The target is a phasin domain-containing protein from the Sinorhizobium/Ensifer group, possibly just one domain of it.

Target sequence: MSKKISDTLAPATWPRWPVGPEGRSLMLSAARFQADMLQTALRGQIEALTFMQSRSEQHLQLWEDLLASDYARDGFDLYCSFWRNAFQDYSDEAERFTQMGAQLATQAAKRVSEEQEELTEKLARQMVM

Its binding site is a long helical surface, rich in aromatic and small side chains. The binder is a 63-residue minibinder with two helices.

Starting sequence: HLSPGMLEALLNFPEFEFIMYKKFVTSIFLKFAKELKEKVKGDPLIKKDVEEAIKGYEEILKQ

Folding the sequences together gives this model.
Amino acid sequence: MSKKISDTLAPATWPRWPVGPEGRSLMLSAARFQADMLQTALRGQIEALTFMQSRSEQHLQLWEDLLASDYARDGFDLYCSFWRNAFQDYSDEAERFTQMGAQLATQAAKRVSEEQEELTEKLARQMVM
Amino acid sequence: HLSPGMLEALLNFPEFEFIMYKKFVTSIFLKFAKELKEKVKGDPLIKKDVEEAIKGYEEILKQ
């Protein structure tokens, strides 16, 4: 059974990236890590809205072309082109999200390493006393 | 002439595409959430939040 389009677009039904515990104490630098997570979440949200707008415009264009065309002659080609464009668009979208995810994973690893190095240096200086 | 089946497919495709896109994005989030989980094992509160997100993604993918 298919869901309504309004349910599909509702923000609560979409996957969300974790942005960190509210009001909790963290071992990582809370401000930097949380900012990276929030930035990634907002970039992903913007990308999703942009992509869905573009796909909706292509649905509209398909219907406009079908209504304006000689259906018996052009309808099949228009239908096949629509599907081809959809596959190309999803391939490009996969790359965009994969790049965003890879960048976040790299930033998280870097911040964990920086925090571990800072703690080690701080402890070493305290021990030299 | 579009066949009745093709017309119905076109009318339902926007909803199908949005459902497909949601699952597609969720599968990518799941992949990177599992990577993130390993990198933040030293912070129990962040680890718990990431694990809860993973459960949510897996639930979406089962739909």

Initially, the binder's first helix makes most of the interface, running from target Trp63 and Tyr79 past Phe97 to Ala109. All structures and binding effects here are computed, so treat them as plausible estimates rather than measurements. Each mutant is compared with the baseline, the best design so far.

## Mutant 1: L45D

If the binder takes on L45D, its engagement with the target is predicted to be preserved. Binder Leu45, in the second helix, has no stable contact at this stage, so there may be little to lose, although the aspartate version cannot be placed reliably. The baseline keeps leucine.

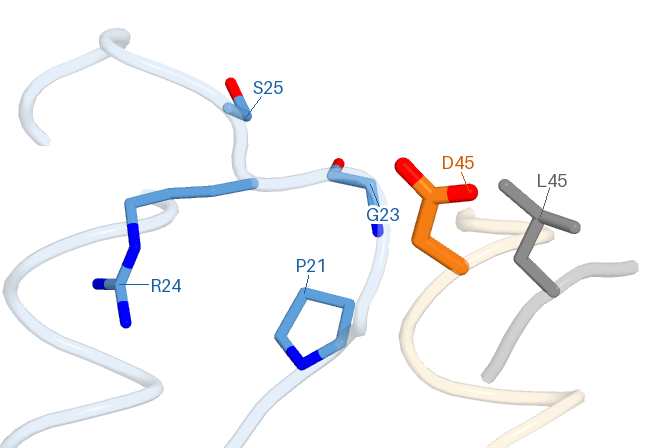
L45D near target Pro21, Gly23, Arg24 and Ser25, with the old side chain gray, the new one orange and target residues blue. The close-ups each come from a single predicted structure, whose polar contacts are dashed; the text goes by what most predictions agree on, which may be fewer bonds.

## Mutant 2: E17W

E17W is predicted to be unfavorable for binding. In the first helix, binder Glu17 forms a salt bridge with target Arg55 and hydrogen bonds with target His59 and Tyr90. The mutant's pose is uncertain, but a bulky, uncharged indole probably cannot replace a carboxylate in this polar network.

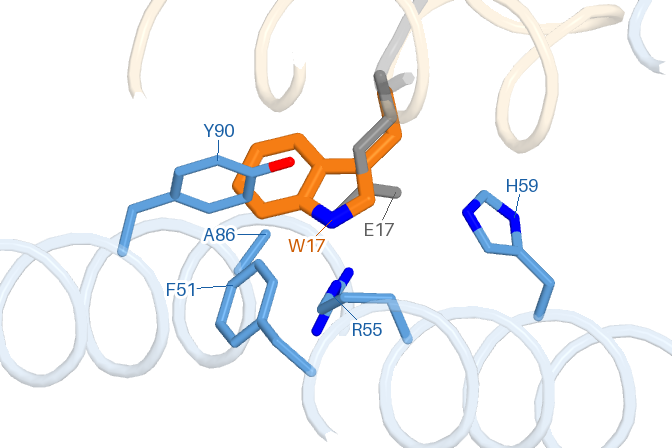
E17W laid onto the baseline pose, among target Arg55, His59 and Tyr90.

## Mutant 3: V40W/Q63I

Looking at V40W/Q63I, the computed verdict is unfavorable. Neither binder Val40, late in the first helix, nor the terminal Gln63 touches the target consistently, and the mutant has no dependable pose. The contacts do not explain the loss, and neither mutation can be blamed alone.

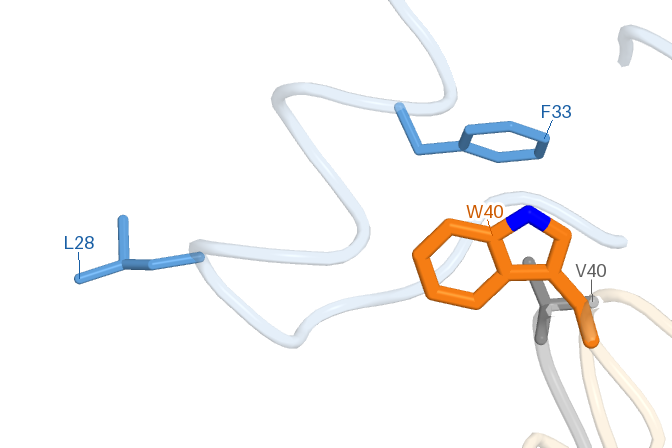
V40W near target Leu28 and Phe33.

## Mutant 4: D49Q

D49Q greatly strengthens predicted binding. Binder Asp49, in the second helix, has no lasting contact, whereas Gln49 lies against target Phe33, Gln34 and Met37 and hydrogen-bonds to the backbone of target Ala30. Glutamine is longer, neutral and able to donate a hydrogen bond, which likely suits this largely nonpolar patch.

The pose also shifts: binder Leu10 gains target Trp83 and binder Phe29 gains target Met100 and Gly101, while binder Tyr21 leaves target Tyr90. This mutant becomes the baseline.

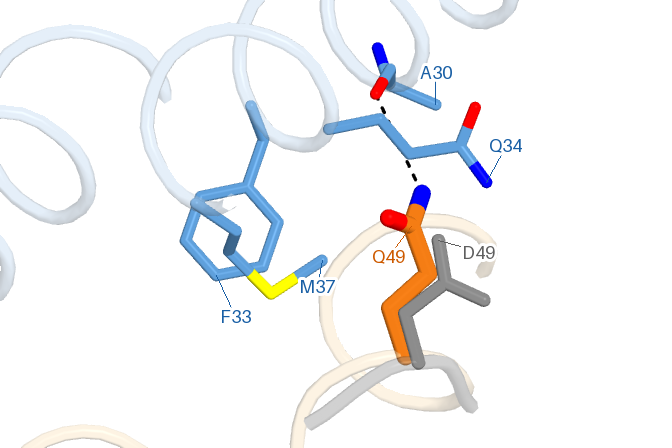
D49Q beside target Ala30, Phe33, Gln34 and Met37, with the old binder laid onto the new pose.

## Mutant 5: V25L

With V25L, the binder is expected to bind much less strongly. Binder Val25 rests on target Phe97 midway along the first helix, and the leucine version finds no convincing pose. Leucine is also hydrophobic but reaches farther, so the space may be too tight for it.

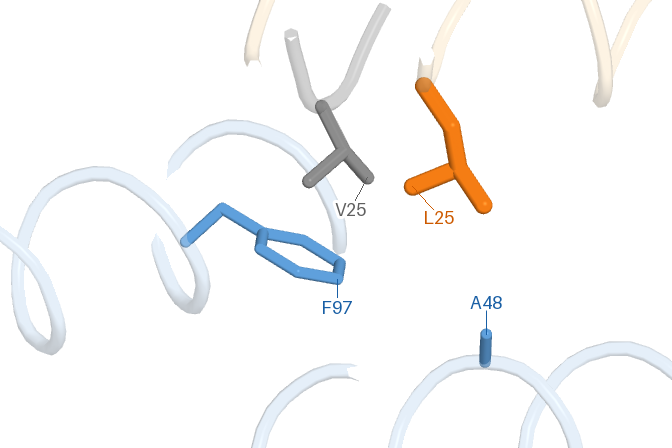
V25L beside target Ala48 and Phe97.

## Mutant 6: E51K

The prediction flags E51K for a possible large affinity loss. Binder Glu51, in the second helix, has no persistent target partner, and the mutant cannot be positioned with confidence. Reversing the charge might disturb the binder itself, but the contacts offer no explanation.

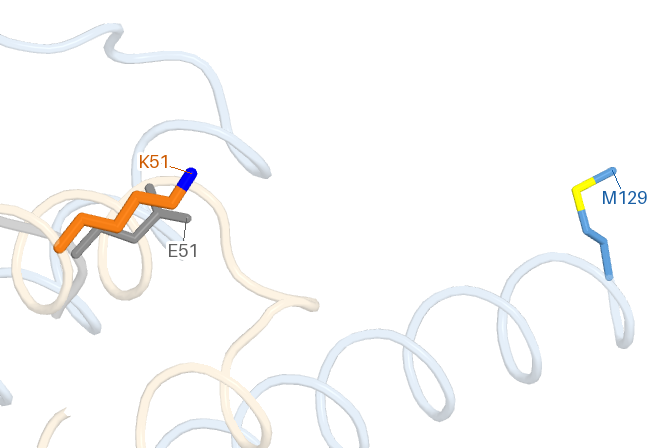
E51K shown with target Met129.

## Mutant 7: K39I

If the binder takes on K39I, its modelled engagement is severely impaired. Binder Lys39 touches target Ala109, and isoleucine adds target Ala105 and Ala108. However, the pose moves, separating binder Tyr21 from target Phe97 and binder Phe29 from target Thr40 and Met100. Although Tyr21 regains target Tyr90, the extra packing near the helix end seems to cost a better fit in the middle.

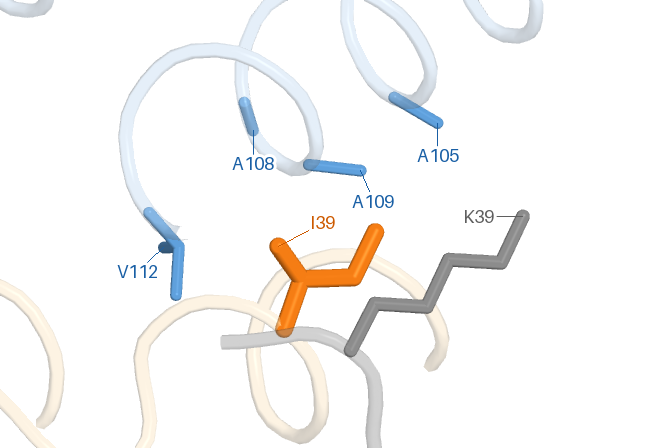
K39I beside target Ala105, Ala108, Ala109 and Val112.

## Mutant 8: G42V

G42V is computed to be highly unfavorable for binding. Binder Gly42, in the loop between the helices, only grazes target Val112 and Gln116. The mutant yields no trustworthy pose. A branched side chain may crowd the target or resist a turn that glycine makes easily.

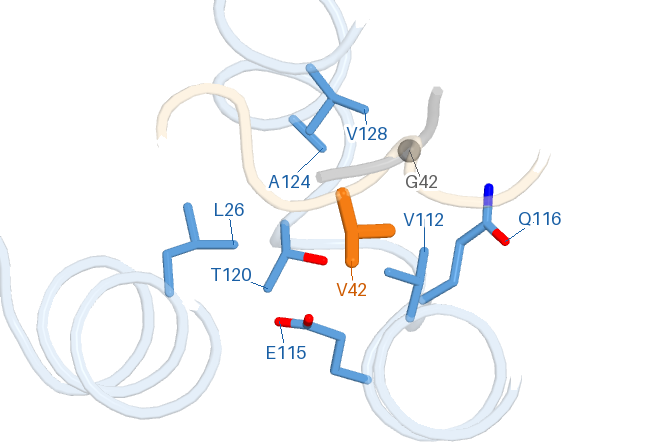
G42V laid onto the baseline pose, near target Val112, Glu115 and Gln116.

## Mutant 9: P44V

For P44V, the predicted binding verdict is unfavorable. Binder Pro44 brushes target Leu26 at the start of the second helix. Valine holds no steady contact, though binder Tyr21 picks up target Tyr90. Proline's rigid ring may matter more for shaping this junction than for touching the target.

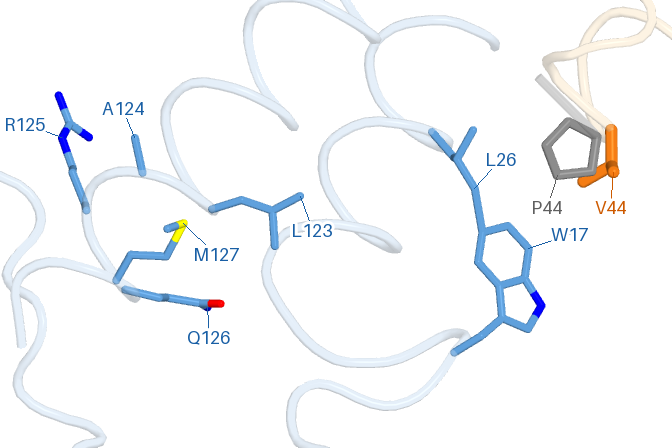
P44V near target Trp17, Leu26 and Leu123 through Met127.

## Mutant 10: F24Y

F24Y sharply weakens modelled binding. Binder Phe24, in the first helix, sits against target Tyr90, Glu93 and Ala94, while the tyrosine version has no reliable placement. The only addition is a hydroxyl, which may lack either room or a hydrogen-bond partner.

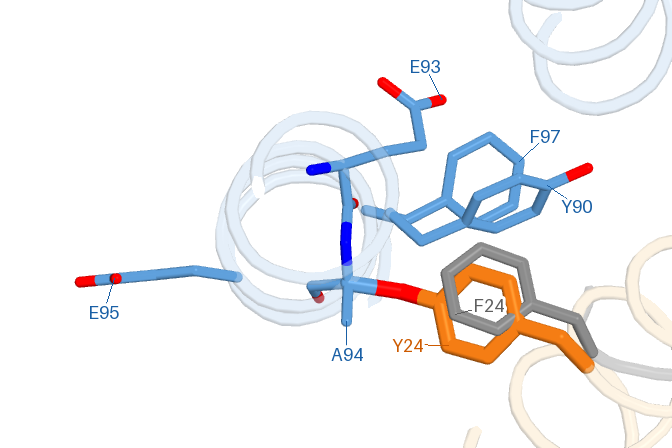
F24Y among target Tyr90, Glu93, Ala94 and Phe97.

## Mutant 11: D43N/L45E

Edited by D43N/L45E, the binder is expected to bind less strongly. Binder Asp43, in the loop, contacts target Val112 but lies near the like charge of target Glu115. Asparagine removes that charge, yet only skims target Ser29 and Glu115.

In this baseline, binder Leu45 covers target Leu26, Met27 and Ala30, of which glutamate keeps only Ala30. Contacts with target Met37, Phe97 and Met100 also thin out. Lost hydrophobic packing is a plausible cause, but the mutations' effects cannot be separated.

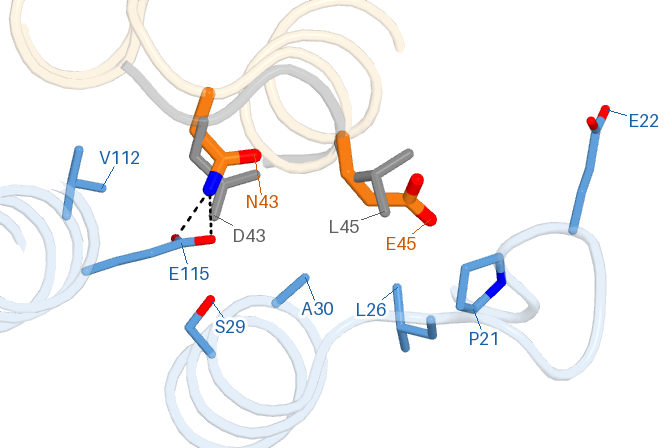
D43N/L45E near target Leu26, Ser29, Ala30, Val112 and Glu115.

## Mutant 12: L45R

L45R is flagged for a large predicted loss of affinity. It removes binder Leu45 from target Leu26, Met27 and Ala30, and no clear pose results. A charged side chain probably suits this nonpolar patch poorly. L45D may have been tolerated because, before D49Q, the leucine was not yet engaged.

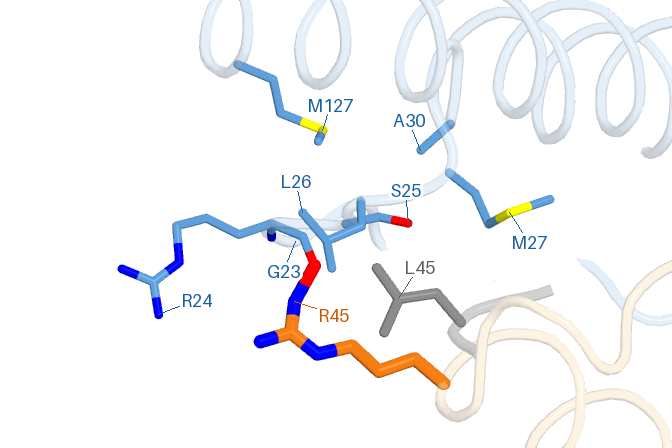
L45R near target Leu26, Met27 and Ala30.

## Mutant 13: L10K

If the binder takes on L10K, its engagement is expected to be greatly impaired. Binder Leu10 nestles among target Leu62, Trp63, Tyr79, Phe82 and Trp83, and lysine keeps none of these contacts. The pose shifts, and binder Leu2 and Met6 lose packing too. The cost of burying a charge in an aromatic pocket is the likely reason.

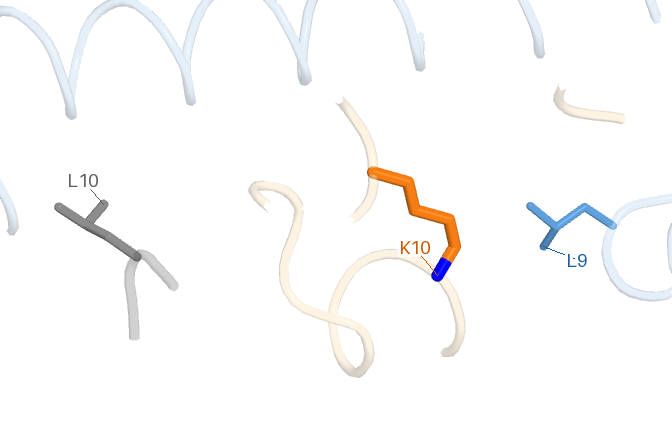
L10K near target Leu9, with the old binder laid onto the new pose.

## Mutant 14: F13A/D43H

F13A/D43H is predicted to be favorable for binding. In the first helix, binder Ala13 keeps target Trp83 but gives up phenylalanine's contacts with target His59 and Phe82. In the loop, binder His43 removes the like-charge pairing, packs against target Leu26, Val112 and Glu115, and hydrogen-bonds to target Ser29.

The loop's gains may outweigh the losses, which include some packing by binder Leu2, Glu17 and Tyr21, but neither mutation is tested alone. Both enter the baseline.

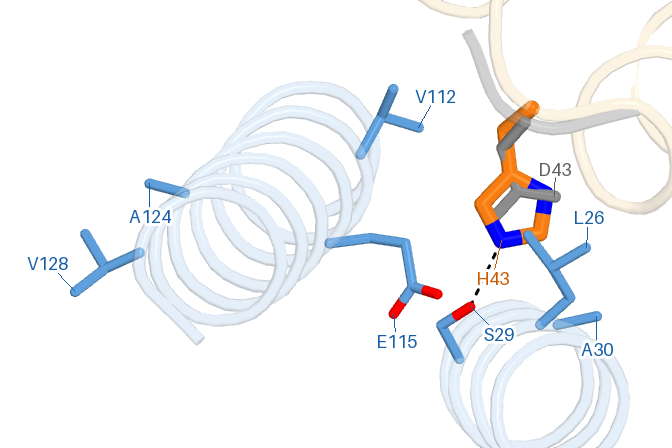
D43H among target Leu26, Ser29, Val112 and Glu115.

## Mutant 15: H43I

Looking at H43I, the computed verdict is strongly unfavorable. Binder Ile43 still touches target Val112 and Glu115 but loses target Leu26 and the hydrogen bond to Ser29. Despite some new packing along the first helix, binder Gln49 also loses its links to target Ala30 and Met37. Hydrophobic bulk apparently cannot stand in for histidine's flat, polar ring.

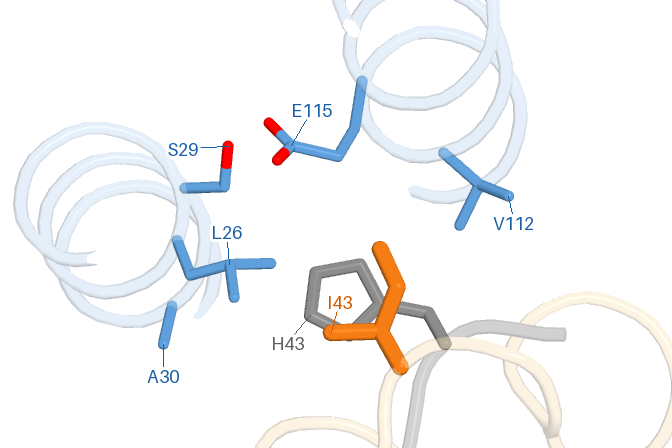
H43I among target Leu26, Ser29, Val112 and Glu115.

## Mutant 16: F32L

F32L leaves predicted binding essentially unchanged. Binder Phe32, in the first helix, spans target Thr98, Gly101 and Ala102, whereas leucine reaches only Gly101. Binder Phe29 and Gln49 also shed some packing, so the contacts do not explain the tolerance. The baseline retains phenylalanine.

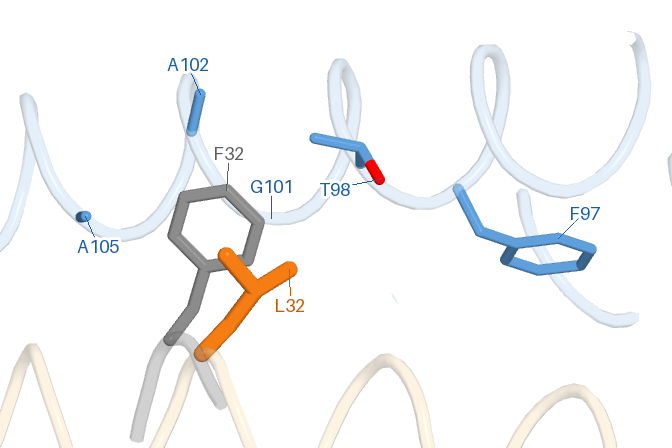
F32L beside target Thr98, Gly101 and Ala102.

## Mutant 17: Y21F/L36F

With Y21F/L36F, the binder is predicted to bind far less strongly. Binder Phe21 keeps target Ala48, Phe51 and Met52 but, lacking the hydroxyl, loses the hydrogen bond and packing with target Glu93. Farther along the helix, binder Phe36 keeps target Ala108 and trades Ala105 for Phe33, Ala109 and Val112. Among other changes, binder Val25 leaves target Phe97. The missing hydrogen bond, the added bulk or both could be responsible.

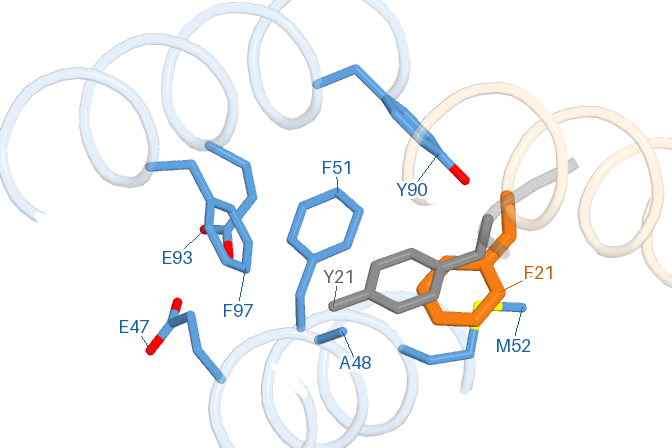
Y21F among target Ala48, Phe51, Met52 and Glu93.

## Mutant 18: L2I

The prediction flags L2I as possibly making no difference to affinity. Binder Leu2 touches target Tyr71, Gly75 and Tyr79, while isoleucine keeps only Gly75. These contacts from a terminal loop seem to contribute little, and the baseline stays as it is.

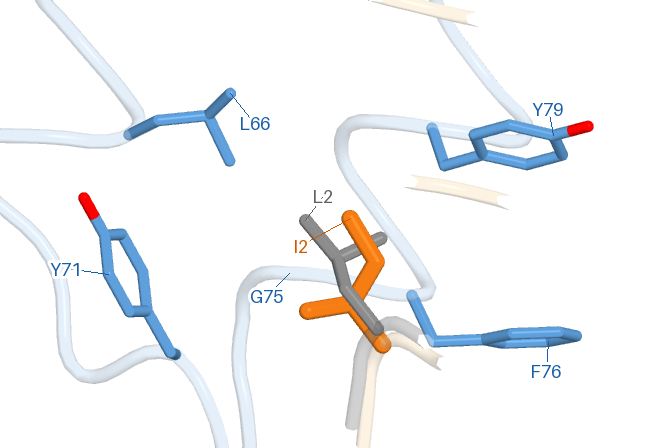
L2I near target Tyr71, Gly75 and Tyr79.

## Mutant 19: F24M

If the binder takes on F24M, its engagement is predicted to be enhanced. Binder Met24 meets target Tyr90, Glu93 and Ala94, just as phenylalanine does. Nearby, binder Glu17 gains a backbone hydrogen bond with target Tyr90, and binder Tyr21 regains target Tyr90 and Phe97, although binder Gln49 loses its bond to target Ala30. Flexible methionine may let its neighbors settle where a rigid ring, especially the larger tyrosine, does not. F24M is carried forward.

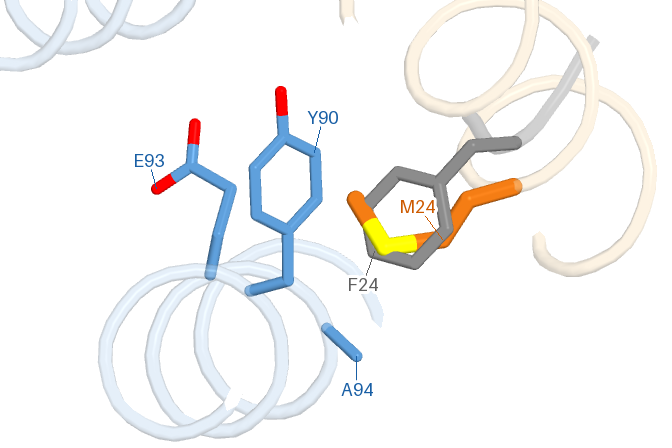
F24M beside target Tyr90, Glu93 and Ala94.

## What the target wants

The best design carries F13A/F24M/D43H/D49Q. It is predicted to bind far better than the start, and its interface is modelled with confidence.

Final sequence: HLSPGMLEALLNAPEFEFIMYKKMVTSIFLKFAKELKEKVKGHPLIKKQVEEAIKGYEEILKQ

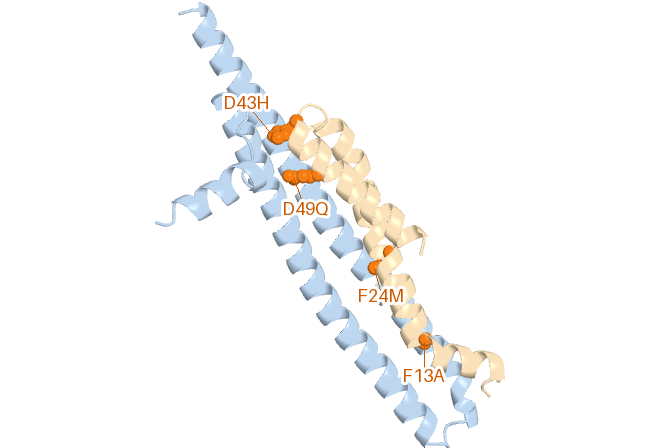
The final complex, with the target pale blue, the binder pale orange and side chains that differ from the start as orange spheres.

The predictions favor a long hydrophobic helix face with a few well-placed polar groups. Binder Leu10 fills the aromatic pocket around target Trp63, and binder Glu17 supplies a carboxylate to target Arg55, His59 and Tyr90. Binder Tyr21 combines packing with a hydrogen bond to target Glu93, though its hydroxyl is never tested alone. At the center, the binder does best with flexible methionine at 24 and compact valine at 25, while Ile28 and Phe29 help cover target Phe97.

Around the binder's turn, the predictions favor keeping Lys39, Gly42 and Pro44, with a hydrogen-bonding histidine at 43, a nonpolar leucine at 45 and a neutral glutamine at 49. Binder positions 2 and 32 tolerate the hydrophobic swaps tried.

The predictions argue against charge at binder position 10 or at an engaged position 45, extra bulk at 17, 25 or 42, tyrosine at 24, and charge reversal at 51. Added local packing is not enough by itself, so judge each side chain by how the whole interface settles around it.